Antibody Fv variants against a Bacteroidota capsule biosynthesis sensor

The target is the sensor for ctr capsule biosynthesis from Bacteroidota, a probable histidine kinase acting on RcsB.

Target sequence, possibly a single domain: MSAKKVLVAEDSSVIQNLTKKILQFQNYEITAVKNGKEVMKELDKGSFDIILMDINMPQMDGMTCAQEIRKLSDPVKAAIPIVAITGNAKNYSDDDFKSAGINAYLQKPLDFDRLVEVVKEYTA

Starting Fv, with heavy (HC) and light (LC) chains each numbered sequentially: VH: QVQLVQSGAEVKKPGASVKVSCKASGYTFMGSFIHWVRQAPGQGLEWMGRIIVAVDLTKYAPRLQDRVTMTRDTSTSTVYMELSSLRSEDTAVYYCARWYDGGLKYWGQGTTVTVSS VL: DVVMTQSPLSLPVTLGQPASISCKSSQSLRQFGEDRFLNWFQQRPGQSPRRLIYEVSKRDSGVPDRFSGSGSGTDFTLKISRVEAEDVGVYYCMQTFQFSKTFGQGTRLEIK

Structures and outcomes alike are computed rather than measured, with effects on binding judged by scoring the interface of each predicted complex.

The first mutant, with the starting Fv as the template, is HC p.Ala54Trp, in CDR-H2, where the alanine rests against target Phe25. It is expected to reduce affinity greatly. The tryptophan contacts target Ile22 and Phe25 and hydrogen bonds to the Lys21 backbone. Although contacts also form elsewhere, HC Gly31 loses its hydrogen bond to target Gln26 and HC Phe33 leaves Ile22, suggesting that the bulky ring displaces CDR-H1.

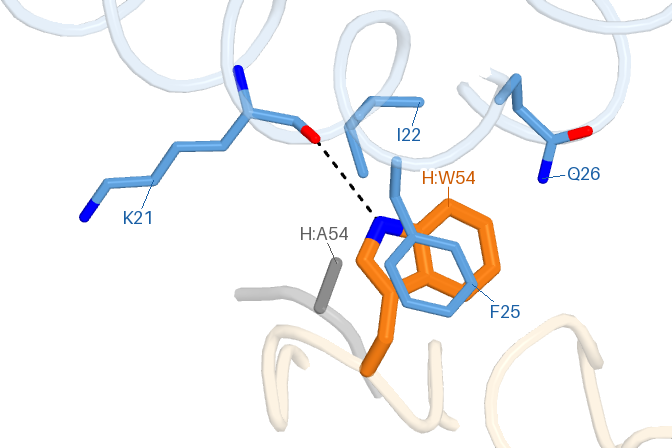
HC p.Ala54Trp, with the old side chain in gray, the new in orange, and target Lys21, Ile22, Phe25 and Gln26 in blue. These views use one predicted model apiece and draw its polar contacts as dashes; the text counts only contacts that most of the models share.

HC p.Phe33Asn/LC p.Arg36Lys alters both chains. The CDR-H1 phenylalanine lies against target Ile22, Phe112, Asp113 and Val116, while the CDR-L1 arginine pairs with target Glu121 near the like-charged Arg114. The mutant is inferior by the score. The asparagine hydrogen bonds to Asp113 but gives up the hydrophobic contacts, whereas the lysine keeps the salt bridge and avoids Arg114. The missing ring is the likelier cause, though the changes are not separated.

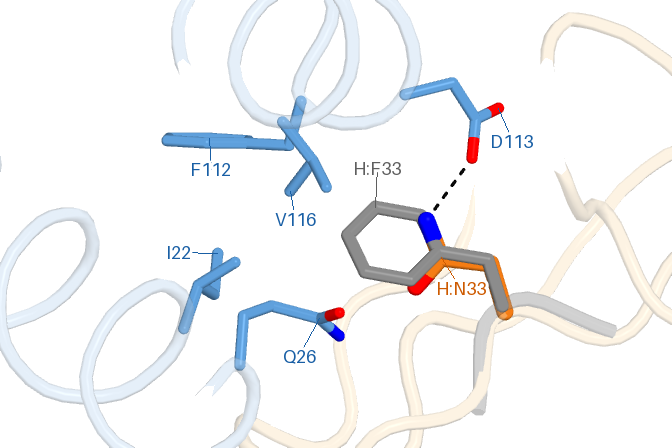
HC p.Phe33Asn with target Ile22, Gln26, Phe112, Asp113 and Val116.

HC p.Gly102Ala adds a methyl group to a CDR-H3 residue whose backbone hydrogen bonds to target Glu117. Predicted affinity is essentially unchanged, and the template stays. The alanine keeps the bond and adds some packing against Glu117, apparently of little value.

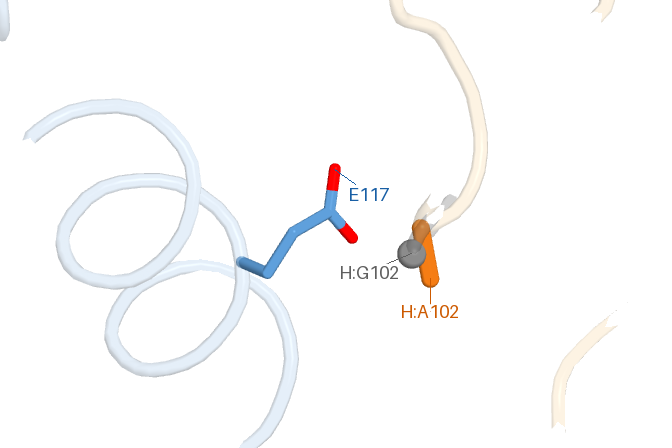
HC p.Gly102Ala beside target Glu117.

HC p.Phe33Thr puts a small polar residue in place of the ring that spans target Ile22, Phe112, Asp113 and Val116. This is expected to reduce affinity. The threonine touches only Asp113, hydrogen bonding to it, and HC Arg50 loses its salt bridge to that aspartate. The new bond probably cannot repay these losses.

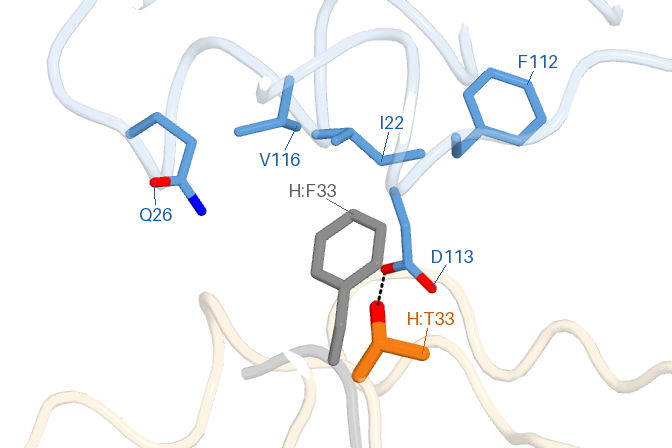
HC p.Phe33Thr with target Ile22, Gln26, Phe112, Asp113 and Val116.

In CDR-H2, HC p.Val55Thr replaces a valine that sits against Leu18, Lys21 and Ile22 of a target helix. By the score, the mutant is inferior. The similarly shaped threonine reaches the same residues, and HC Ala54 even gains a backbone hydrogen bond to Lys21. The contacts do not explain the drop, although burying a hydroxyl against nonpolar side chains may be costly.

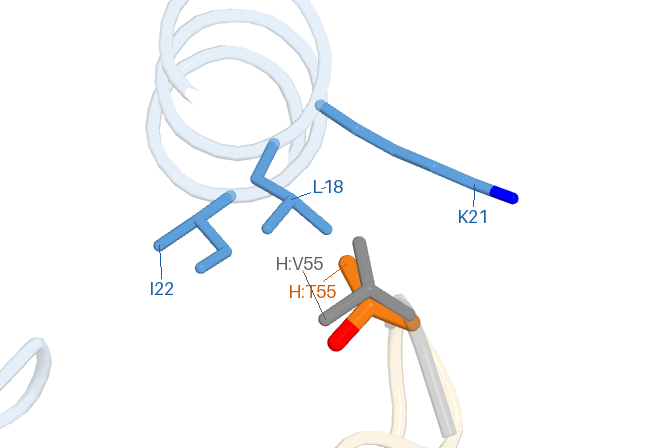
HC p.Val55Thr with target Leu18, Lys21 and Ile22.

HC p.Phe33Leu swaps the aromatic partner of target Ile22, Phe112, Asp113 and Val116 for an aliphatic one. A large reduction in affinity is expected. Only the contact with Asp113 survives. Leucine seems to lack the reach and flat face needed to cover the patch, and it cannot make the side-chain hydrogen bond that may partly compensate with asparagine or threonine.

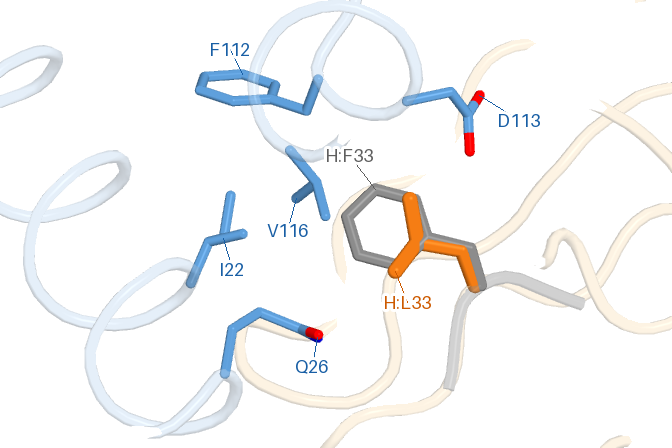
HC p.Phe33Leu with target Ile22, Gln26, Phe112, Asp113 and Val116.

HC p.Phe33Asn/LC p.Gln31Lys removes the same ring from the patch around target Phe112 and replaces a CDR-L1 glutamine that touches target Tyr105. The mutant is far inferior by the score. The model cannot place this Fv reliably on the target, so there are no trustworthy contacts to explain the result.

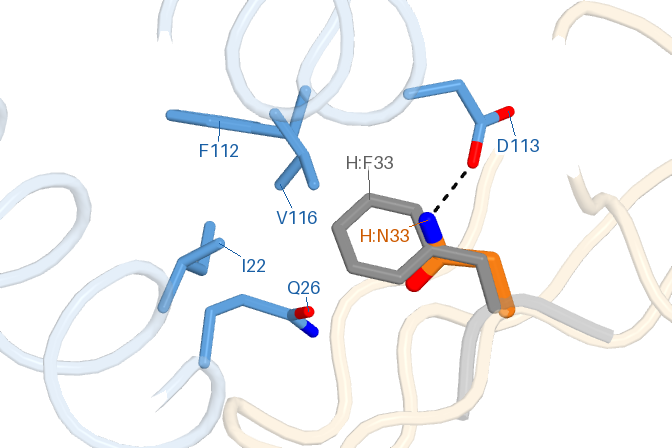
HC p.Phe33Asn, one change of the pair, with target Ile22, Gln26, Phe112, Asp113 and Val116.

LC p.Phe32Met/p.Arg36Lys makes two changes in CDR-L1. The phenylalanine has a backbone hydrogen bond to target Asp94 and also lies against target Phe97, Lys98 and the stretch from Ile102 to Tyr105. The arginine pairs with target Glu121, close to Arg114. Together the changes are expected to enhance affinity, and this mutant becomes the template. The methionine keeps the old contacts except Ile102 and Asn103, the lysine holds Glu121 without crowding Arg114, and LC Phe97 gains a backbone hydrogen bond to Arg114. Less charge repulsion and a more adaptable side chain may both help, but neither change can be credited alone.

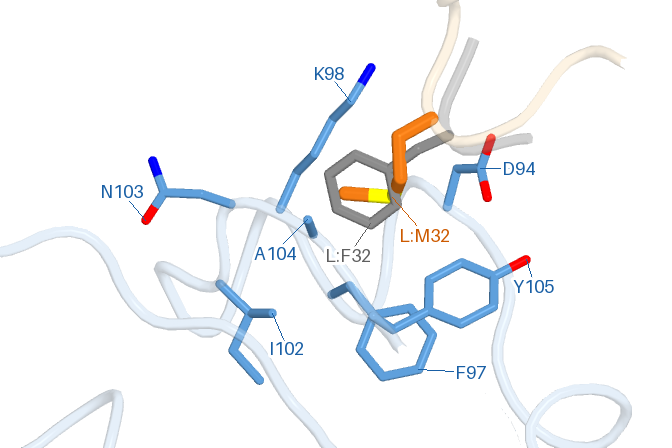
LC p.Phe32Met with target Asp94, Phe97, Lys98 and Ile102 through Tyr105.

LC p.Met32Ile introduces branching where the methionine meets target Asp94, Phe97, Lys98, Ala104 and Tyr105. The result is inferior to the new template by the score. Isoleucine keeps these partners, and LC Gln31 gains a hydrogen bond to the Tyr105 backbone. However, LC Lys36 now sits near target Arg114, which loses its bond to LC Phe97. A branch so close to the backbone may shift the loop unfavorably.

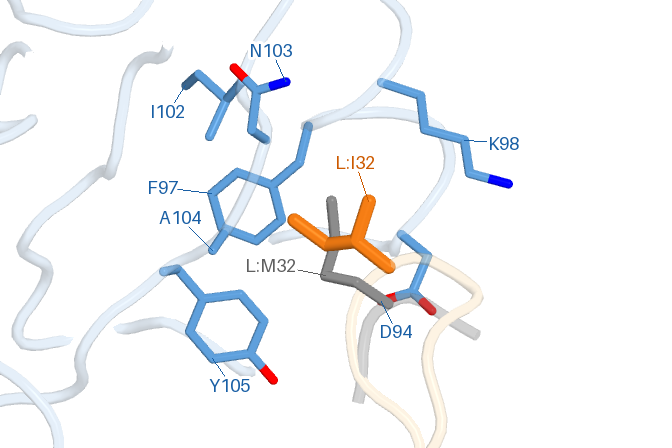
LC p.Met32Ile with target Asp94, Phe97, Lys98 and Ile102 through Tyr105.

In CDR-L3, LC p.Lys101Arg exchanges a lysine that forms a salt bridge with target Asp111. The change is expected to enhance affinity and is carried into the template. The arginine pairs with both Asp111 and Asp113 of the target, probably because its longer side chain and broad guanidinium group can span the two carboxylates.

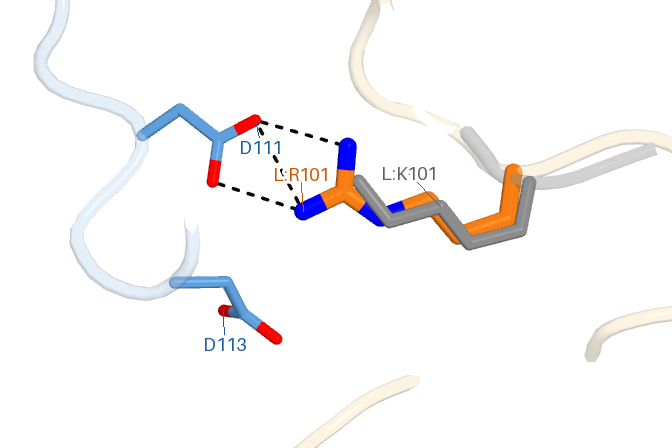
LC p.Lys101Arg with target Asp111 and Asp113.

HC p.Tyr100Arg replaces a CDR-H3 tyrosine that only grazes target Glu117 and Lys120. The mutant scores about level with the template and is not kept. The arginine brings its positive charge near Lys120, while HC Asp101 no longer sits close to the like-charged Glu117. These effects may cancel, or the position may be too peripheral to matter much.

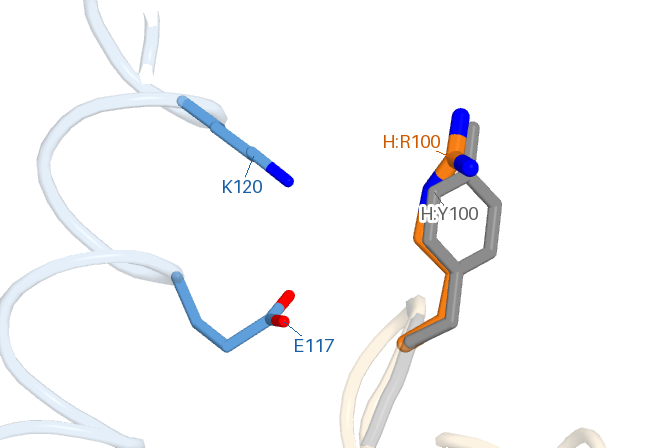
HC p.Tyr100Arg with target Glu117 and Lys120.

HC p.Gly31Ser/LC p.Phe99Met alters a CDR-H1 glycine whose backbone bonds to target Gln26 and a CDR-L3 phenylalanine in marginal contact with target Asp111 and Asp113. No clear shift in affinity is expected, so the template stands. The serine preserves the bond, and the methionine settles against target Pro109 and Asp111. Extra packing on this target loop appears to add little, at least in this pairing.

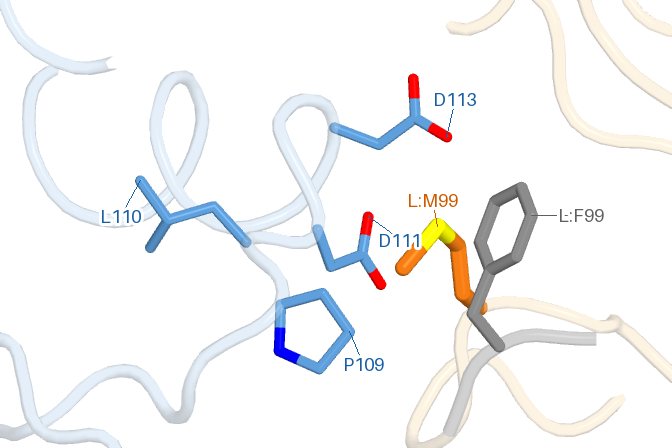
LC p.Phe99Met with target Pro109, Leu110, Asp111 and Asp113.

LC p.Phe37Glu puts an acid in CDR-L1 where a ring leans on target Arg114. By the score it is comparable to the template, which is retained. The glutamate still lies along Arg114 and adds a salt bridge. The cost of stripping water from the carboxylate may offset that attraction.

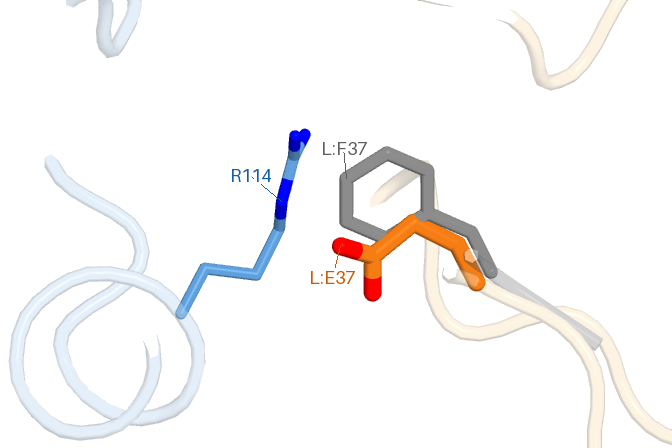
LC p.Phe37Glu beside target Arg114.

HC p.Tyr100Asn/LC p.Thr96Glu changes two residues with only faint contacts, the CDR-H3 tyrosine with target Glu117 and Lys120, and the CDR-L3 threonine with target Asp111 and Arg114. The pair is expected to reduce affinity. The asparagine finds no consistent partner, and the glutamate merely brushes Arg114. Meanwhile HC Trp99 and HC Asp101 lose their hydrogen bonds to Glu117, and the latter loses its salt bridge to Lys120. This suggests a disturbed CDR-H3, for which either change could be responsible.

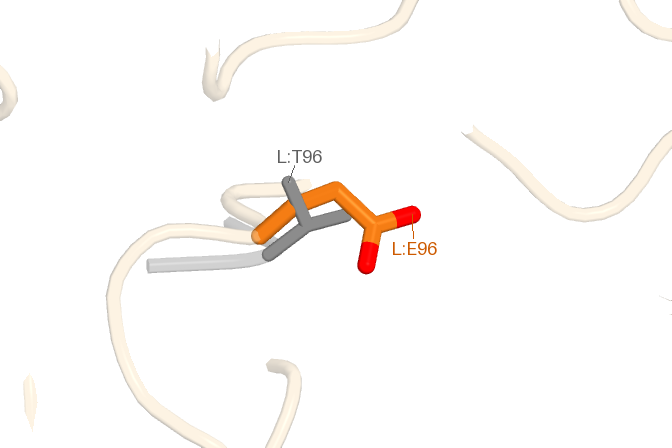
LC p.Thr96Glu, with no target residue near enough to be drawn.

HC p.Val55Ala shortens the side chain facing target Leu18, Lys21 and Ile22. Predicted affinity holds about steady, and the change is not adopted. The alanine touches only Ile22. The other contacts thus seem dispensable, which fits the idea that threonine's penalty comes from its polarity.

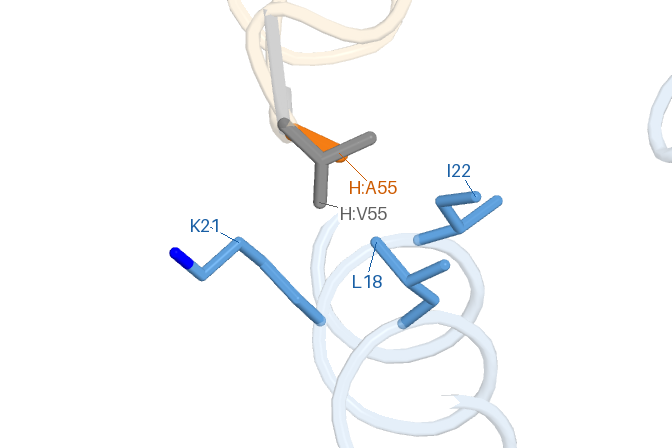
HC p.Val55Ala with target Leu18, Lys21 and Ile22.

The best design overall is LC p.Phe32Met/p.Arg36Lys/p.Lys101Arg, with the heavy chain unchanged. It is far superior to the starting Fv by the score, and its interface is predicted with confidence.

Its sequence is: VH: QVQLVQSGAEVKKPGASVKVSCKASGYTFMGSFIHWVRQAPGQGLEWMGRIIVAVDLTKYAPRLQDRVTMTRDTSTSTVYMELSSLRSEDTAVYYCARWYDGGLKYWGQGTTVTVSS VL: DVVMTQSPLSLPVTLGQPASISCKSSQSLRQMGEDKFLNWFQQRPGQSPRRLIYEVSKRDSGVPDRFSGSGSGTDFTLKISRVEAEDVGVYYCMQTFQFSRTFGQGTRLEIK

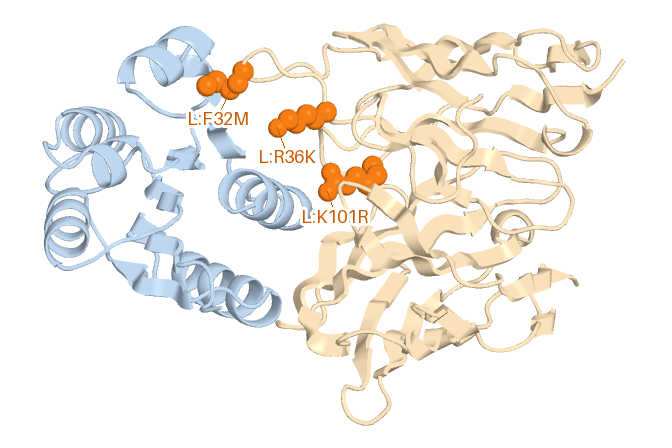
The whole final complex, with the target in pale blue, the Fv in pale orange and the side chains that differ from the start as orange spheres.

Against this target, the predictions favor phenylalanine at HC 33, covering the hydrophobic patch of target Ile22, Phe112 and Val116 alongside HC Ile52 and HC Leu57. Nearby they favor a small residue at HC 54 and a nonpolar one, valine or alanine, at HC 55. On the light chain they prefer arginine at LC 101 to bridge target Asp111 and Asp113, and flexible methionine at LC 32 against target Phe97 and Tyr105, combined with lysine at LC 36 for target Glu121. Either phenylalanine or glutamate serves at LC 37, beside target Arg114. The predictions disfavor smaller side chains at HC 33, tryptophan's bulk at HC 54, threonine's hydroxyl at HC 55, isoleucine's branch at LC 32, and changes that break the polar contacts of HC Trp99 and HC Asp101 with target Glu117 and Lys120.